Engineer: This site mixes exposed tryptophans and a methionine with acidic side chains and loop backbone, so a binder must cover greasy surface while satisfying polar groups. The target is an RNA polymerase III subunit Rpc25 domain-containing protein from Polyporales.

Target sequence: MVVFRPFPSEVILARVKSSDEDGIRLSVGFFDDIYVPLVYLPEPTAFDSKERAHFWLPGSEATSAHELLDSPLTDRMYIDAGDVVRVRVESDEFHDDEPGPPKAHEGVQQVRENRRPPYTITCSMAEQGLGPTSWWQNAGVETVEEG

Starting minibinder, 77 residues in three helices: SNHNPRAAFAFFLAVARELASRFKAAKEAGNPEAMKETLKDMRRFLRLLESLRFPEVYIKNLERIIRRYEEELEAAQ

This is the structural model for those sequences.
């Protein structure tokens, strides 16, 4: 019964483990089946295959990956492997690999054809204050809290 | 506050865009010496950001920009 199971809408800290065209995988050290799909990245965001990282273009009205990938490097805010990110838990899912018999466990092979991890968490970076913690820091002089 | 990334981001953008504009103008003019001088200024800016303890996102991104411009200079020589 001692499991890592954050509540929906809970905000957690994690590290970026890896990124690909479909999203970002995170780790909290002892658990790393934590995913941020494209829909939960800030708007707009694109995947830079050379850097193997997604980047956010704050304020851009670009709607295609091609337009975003033509943007100046100066304007891009990358989400890099190893970054500490703040994310909101959107959902979790237990997959049908639990110990003991589910109903008709032996005869329900379609439920077991997916080789997914037993437990996955889906998170969002799509709101202000989420994403790499360094996005929201200032150089020591402007770290006062909102009044 | 909706100001937090804006202050560091605005300072980074102002200087980074100016340096990027100078580099691109030097490249379009076919002037590798001006490209080199701009890269020197970018490396000085990087050291400034480090000394001011700017958030790592700006340090990493300036390093990324410098590396790409070094590649462009190499191709132009």
């Amino acid at each position: 019964m001692v499991v890592f199971r954050p509540f929906p809408s809970e905000v957690i800290l994690a590290r970026v483990k890896s990124s690909d065209e479909d999203g970002i995988r995170l780790s909290v050290g002892f658990f790393d089946d934590i995913y941020v799909p494209l829909v939960y990245l800030p708007e707009p965001t694109a995947f830079d295959s050379k850097e193997r990282a997604h980047f956010w273009l704050p304020g851009s009205e670009a709607t295609s990956a091609h337009e975003l990938l033509d943007s100046p490097l100066t304007d891009r805010m990358y989400i890099d492997a190893g970054d500490v990110v703040r994310v909101r838990v959107e959902s979790d899912e237990f997959h049908d690999d639990e110990p003991g018999p589910p109903k008709a466990h032996e005869g329900v092979q379609q439920v077991r054809e997916n080789r997914r991890p037993p437990y996955t968490i889906t998170c969002s970076m799509a709101e202000q204050g989420l994403g790499p913690t360094s996005w929201w820091q200032n150089a020591g002089v402007e770290t006062v809290e909102e009044g | 506050s909706n100001h937090n990334p804006r202050a560091a981001f605005a300072f980074f953008l102002a200087v980074a865009r100016e340096l990027a504009s100078r580099f691109k103008a030097a490249k379009e003019a076919g002037n590798p010496e001006a490209m080199k001088e701009t890269l020197k200024d970018m490396r000085r800016f990087l050291r400034l950001l480090e000394s001011l303890r700017f958030p790592e996102v700006y340090i990493k991104n300036l390093e990324r920009i410098i590396r790409r411009y070094e590649e462009e200079l190499e191709a132009a020589q």

Analyst: Every structure and binding outcome here is a computed prediction, not a measurement. Initially, binder helix 1 lies against target P58, T74, D75, M77 and W136. The loop before helix 3 meets the target around S134 to A139, and helix 3 runs past target L73 toward D48, E51 and D80.

Engineer: What does L48R, in helix 2, do?

Analyst: The mutant outperforms the starting design in silico and becomes the template, the design that further changes build on. Neither leucine nor arginine holds a lasting contact with the target, so the contacts don't explain the gain.

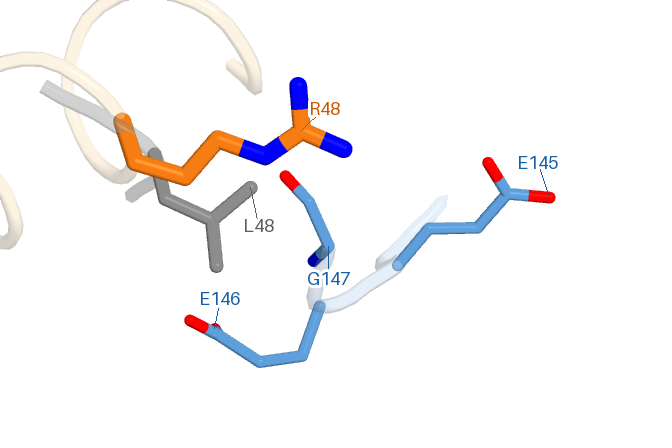
L48R with target E145, E146 and G147, showing the old side chain in gray, the new one in orange and target residues in blue. Each close-up shows one of several predicted models, with close polar atoms joined by dashes; some don't hold up in repeat predictions, and the text doesn't count them.

Engineer: And P55Q, in the loop before helix 3?

Analyst: It is expected to be a much weaker binder. Proline rests against target S134 and Q137, while glutamine keeps only Q137, and the binder shifts. The rigid ring probably shapes the loop to fit, and P55 stays.

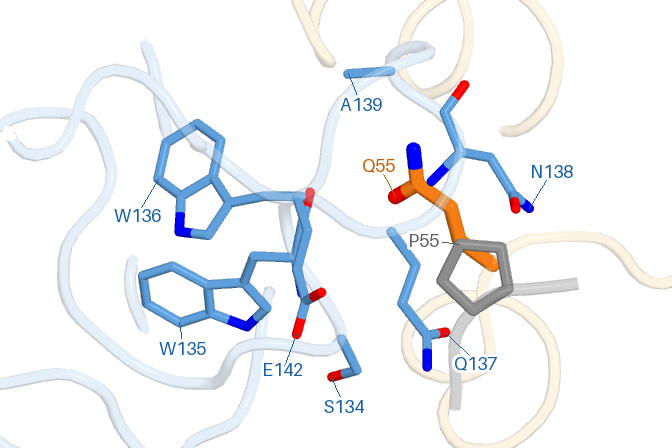
P55Q with target S134 through A139 and E142.

Engineer: How about I65V in helix 3?

Analyst: The predicted effect is neutral. Valine meets target L73 and T74 as isoleucine does, so the extra carbon seems dispensable. The template keeps I65.

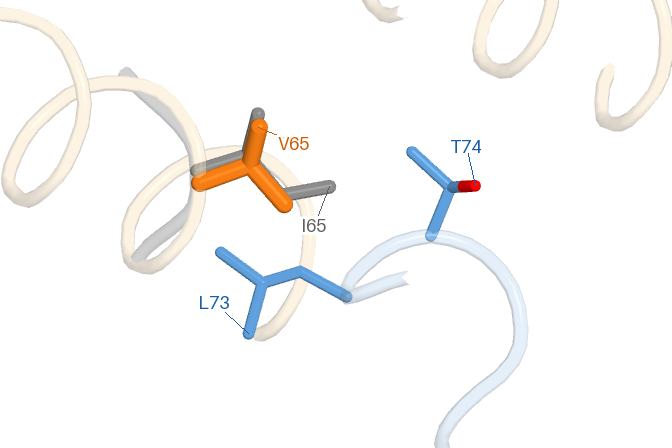
I65V with target L73 and T74.

Engineer: Suppose I65V comes with P5A in helix 1 and E56Q in helix 3.

Analyst: That mutant underperforms in silico and is dropped. Binder P5 nestles against target W56, W135 and W136, whereas alanine only grazes N138. Positions 56 and 65 keep their contacts, and binder N61 gains a hydrogen bond to the target's T74 backbone. Losing the tryptophans is the likeliest cause, though this mutant doesn't isolate it.

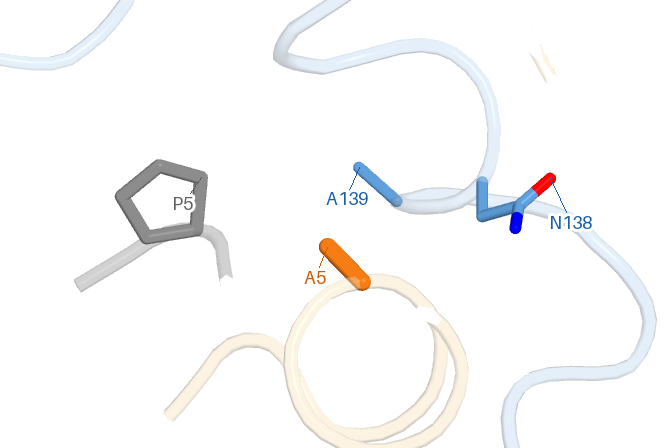
P5A with target N138 and A139.

Engineer: What about R53P in the loop?

Analyst: The predicted effect is negative, so R53 remains. Arginine has no steady partner, and proline just brushes target N138, A139 and G140, but binder V57 loses its contact with target M77. Proline may constrain the backbone in a way that disturbs the start of helix 3.

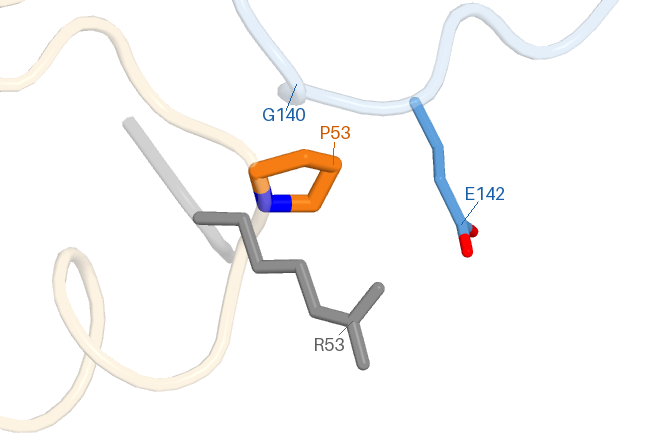
R53P with target G140 and E142.

Engineer: How does N4R fare, early in helix 1?

Analyst: It ties with the template in silico and isn't kept. Asparagine's contact with target P58 gives way to glancing ones with W56 and W136. Binder H3 picks up target W56 while binder P5 loses target W136, so gains and losses may cancel.

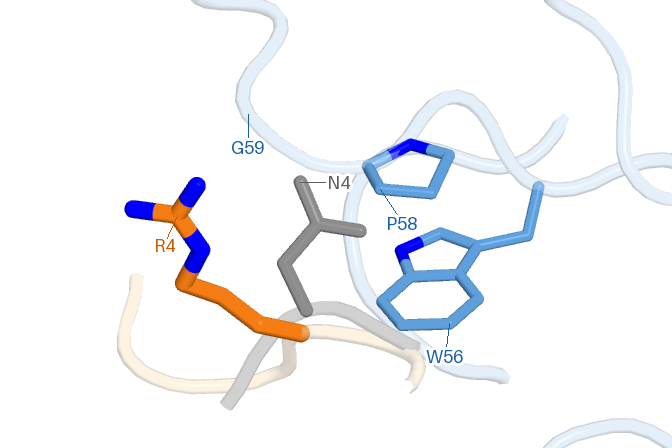
N4R with target W56, P58 and G59.

Engineer: And A16Y, farther along that helix?

Analyst: It underperforms by a wide margin in silico. Both side chains touch target T74, but with tyrosine the binder moves. Its F12 and L13 gain contact with T74, while its P5, R17 and P55 lose target W136, D75 and Q137, respectively. The ring seems too bulky for this spot, so alanine stays.

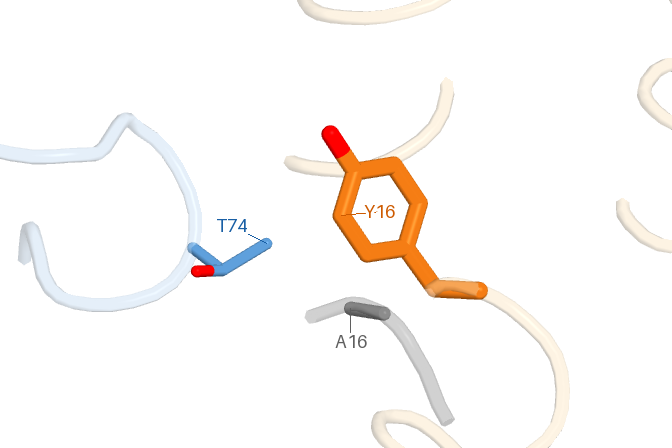
A16Y with target T74.

Engineer: Back in the loop, what does R53M do?

Analyst: Predicted binding is essentially unchanged, and the template keeps arginine. Methionine skims target A139 and G140, where arginine holds nothing steadily. This suggests that proline's penalty comes from its geometry more than from the lost charge.

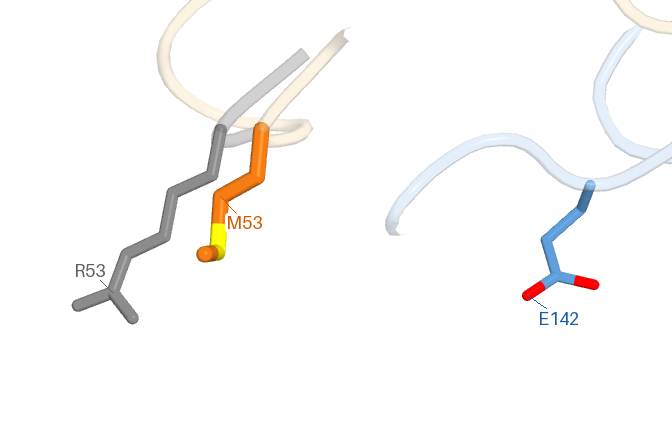
R53M with target E142.

Engineer: What happens with R17H in helix 1?

Analyst: This mutant is expected to be a stronger binder and becomes the template, carrying L48R along. Arginine's salt bridge to target D75 disappears, and histidine only grazes target T74. Those contacts alone don't account for the improvement, but they show that a modelled salt bridge can be expendable.

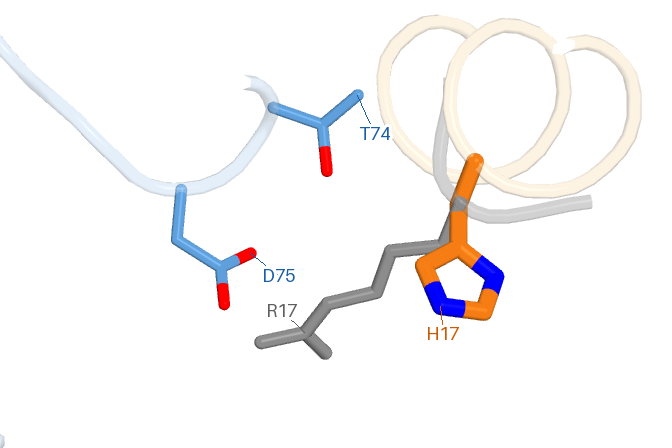
R17H with target T74 and D75.

Engineer: Take P5A and A10Q in helix 1, with L39I in helix 2.

Analyst: The predicted effect is strongly negative, and none is kept. Position 5 trades target W56 and W136 for faint contact with Q137 and N138. The binder shifts, its A16 meeting target T74, and its R6 loses packing against target P58 and D75 and a hydrogen bond to the T74 backbone. Positions 10 and 39 have no steady target contact before or after, which casts suspicion on P5A.

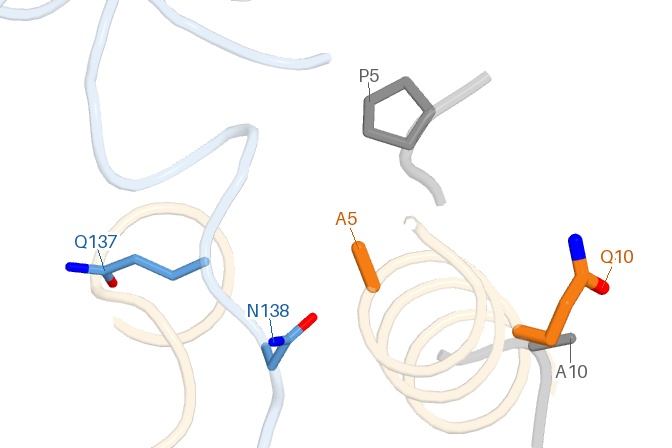
P5A and A10Q with target Q137 and N138.

Engineer: And P5A with I65V and Y69F, both in helix 3?

Analyst: It is expected to be a far weaker binder, so the template stands. Alanine retains target W136 but loses W56, valine keeps isoleucine's partners, and position 69 stays off the interface. In the shifted pose, binder F9 gains target P58 and M77 and binder A16 gains target T74, but binder R6 loses the same contacts as before.

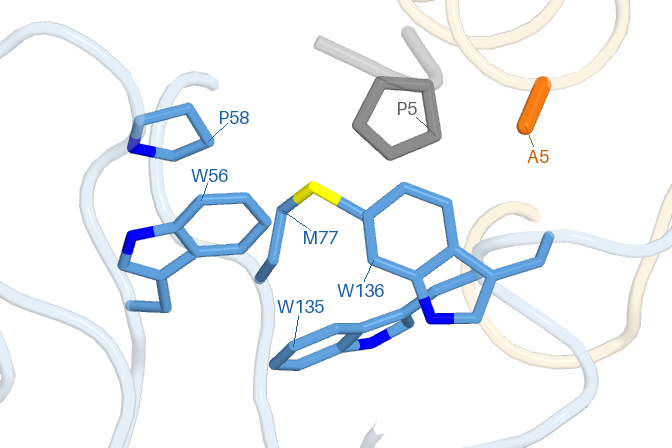
P5A with target W56, P58, M77, W135 and W136.

Engineer: What does R6K do in helix 1?

Analyst: It underperforms in silico and is set aside. Arginine lies against target P58, D75 and M77, hydrogen-bonds to the T74 backbone and forms a salt bridge with D75. Lysine keeps P58 and M77, but its only polar link is to the D75 backbone. Charge alone seems insufficient, perhaps because arginine's broad guanidinium group can serve several partners at once.

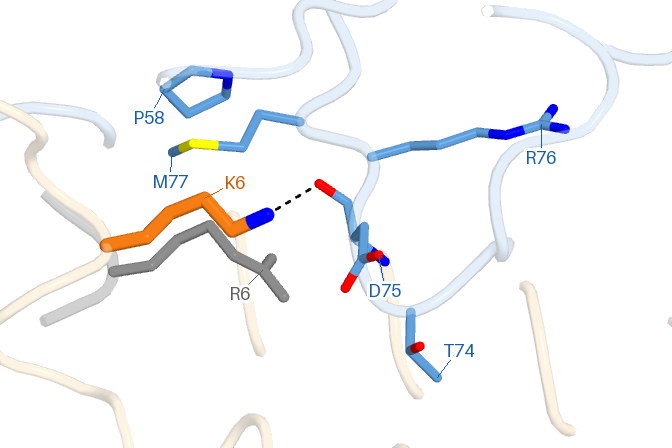
R6K with target P58 and T74 through M77.

Engineer: What about P5A by itself?

Analyst: The predicted effect is large and negative, so proline stays. Alanine gives up target W56 and W136 and merely skims W135, Q137 and N138. The binder slips, its F54 meeting target A139 while its R6 again loses contacts. This change suffices to cause a loss, probably because a methyl group covers too little of the tryptophans.

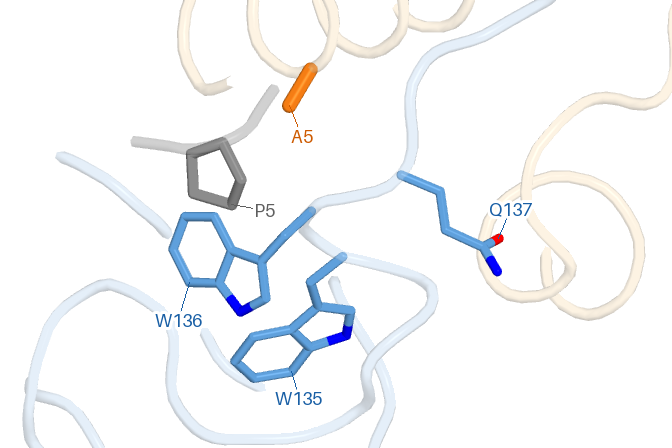
P5A with target W135, W136 and Q137.

Engineer: And E56Q by itself?

Analyst: It performs about like the template in silico and isn't adopted. Either side chain only brushes target S134 and Q137, so the charge appears to matter little.

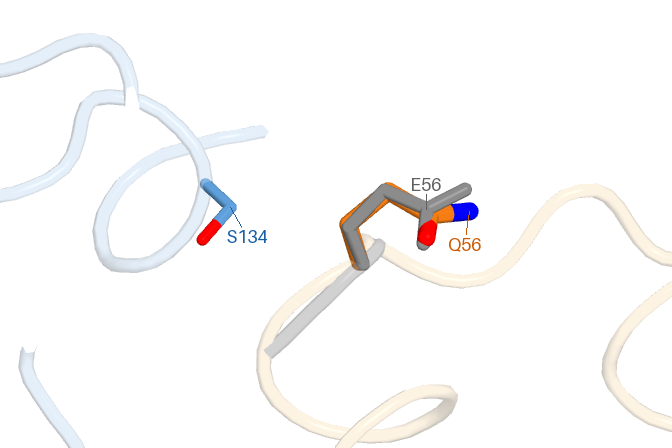
E56Q with target S134.

Engineer: How does R6Y compare?

Analyst: A much weaker binder is expected, and R6 stays. Tyrosine abandons all of arginine's partners and hardly reaches target N138. Binder A16 gains target T74, but binder V57 loses its backbone hydrogen bond to target S134. A neutral, stiff ring presumably cannot replace a flexible cation beside target D75.

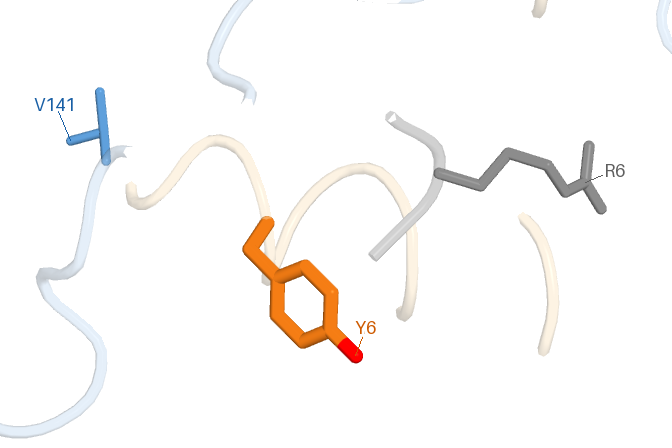
R6Y with target V141.

Engineer: What about N61H in helix 3?

Analyst: It underperforms badly in silico and is discarded. Histidine preserves asparagine's hydrogen bonds to the backbone of target L73 and R76 and its contact with Y78, and adds packing against R76. Binder F9 and R68 also gain target M77 and K50, respectively. Yet binder R6 loses its hold on target T74 and D75, salt bridge included. The larger ring may disturb how that stretch of target meets helix 1.

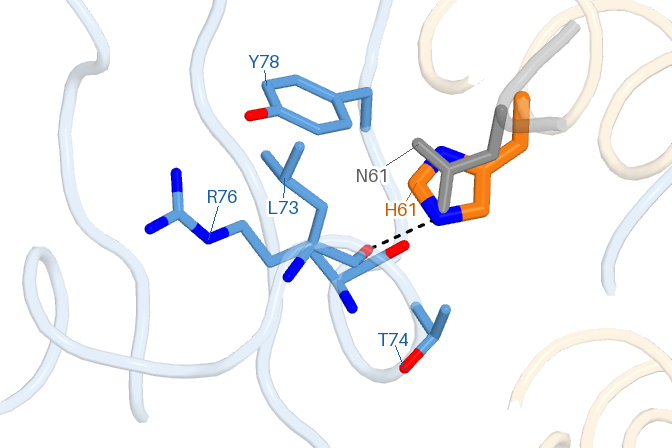
N61H with target L73, T74, R76 and Y78.

Engineer: Take P5M, F9R and E18K together, all in helix 1.

Analyst: The predicted effect is positive, and all three enter the template. Methionine keeps target W56 and W136 and adds P58 and W135. Binder F9 only grazes target Q137 and N138, whereas R9 lies against target P58 and M77 and hydrogen-bonds to the D75 backbone. Position 18 has no steady partner either way.

Binder N2 gains target Q128, and binder N4 gains target Q137 and a hydrogen bond to the W136 backbone. Binder R6 loses contacts with target P58, T74 and D75, so R9 may be taking over its role. M5 and R9 are plausible contributors, but neither is tested alone.

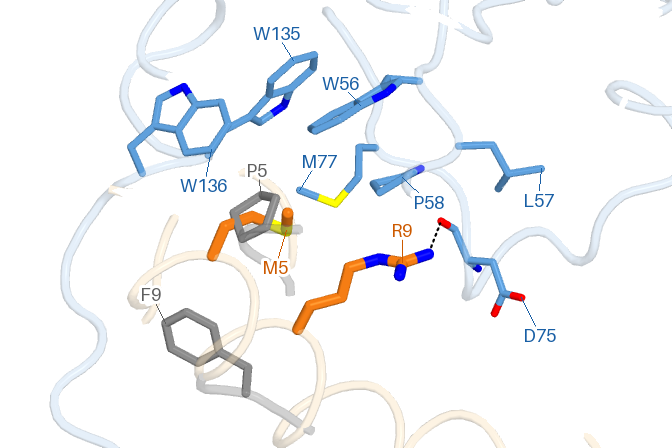
P5M and F9R with target W56, P58, D75, M77, W135 and W136.

Engineer: What does R64S do in helix 3?

Analyst: It is expected to be a far weaker binder, so R64 stays. Arginine rests against target E51 and Y78 and forms salt bridges with E51 and D80. Serine is short and uncharged and probably cannot replace these, though the mutant has no reliable modelled placement from which to read contacts.

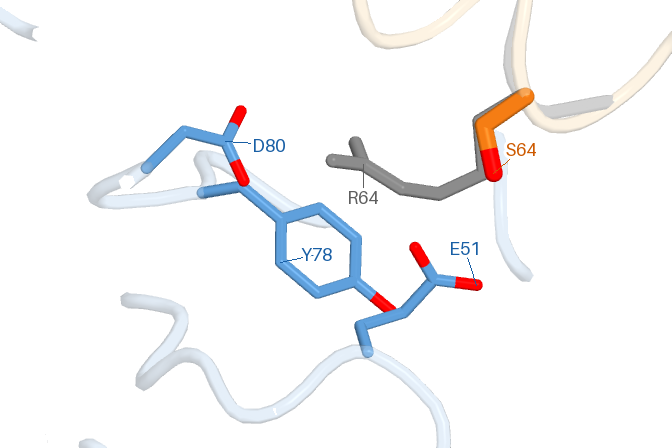
R64S with target E51, Y78 and D80, the mutant overlaid on the template's pose.

Engineer: Which design is best overall?

Analyst: The one carrying P5M, F9R, R17H, E18K and L48R. It far outperforms the starting design in silico, and its interface is predicted with confidence.

Its sequence: SNHNMRAARAFFLAVAHKLASRFKAAKEAGNPEAMKETLKDMRRFLRRLESLRFPEVYIKNLERIIRRYEEELEAAQ

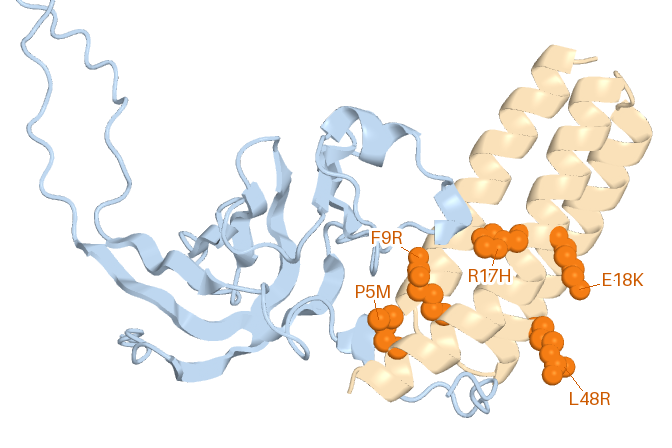
The whole final complex, with the target pale blue, the binder pale orange and side chains that differ from the start as orange spheres.

Engineer: So what does this target want from a binder?

Analyst: On helix 1, the predictions favor a nonpolar side chain at position 5 that covers target W56 and W136, either proline or, in the combination tried, methionine. They also favor an arginine near target P58, D75 and M77, supplied first by R6 and finally by R9, and a small residue at 16 facing target T74.

In the binder's loop and helix 3, they favor P55 against target S134 and Q137, a compact N61 bonding to target backbone, and R64 bridging target E51 and D80. Isoleucine or valine at 65 suits target L73 and T74. Binder V57 covers target M77 and W135, while binder K60 pairs with target D83 and binder R68 with target D48 and E51, though no mutant tests those three.

The predictions argue against alanine at 5, added bulk at 16 or 61, proline at 53, glutamine at 55, serine at 64, and lysine or tyrosine at 6 while R6 holds the D75 region. Several of these also cost contacts elsewhere, so each change is best judged across the whole modelled interface.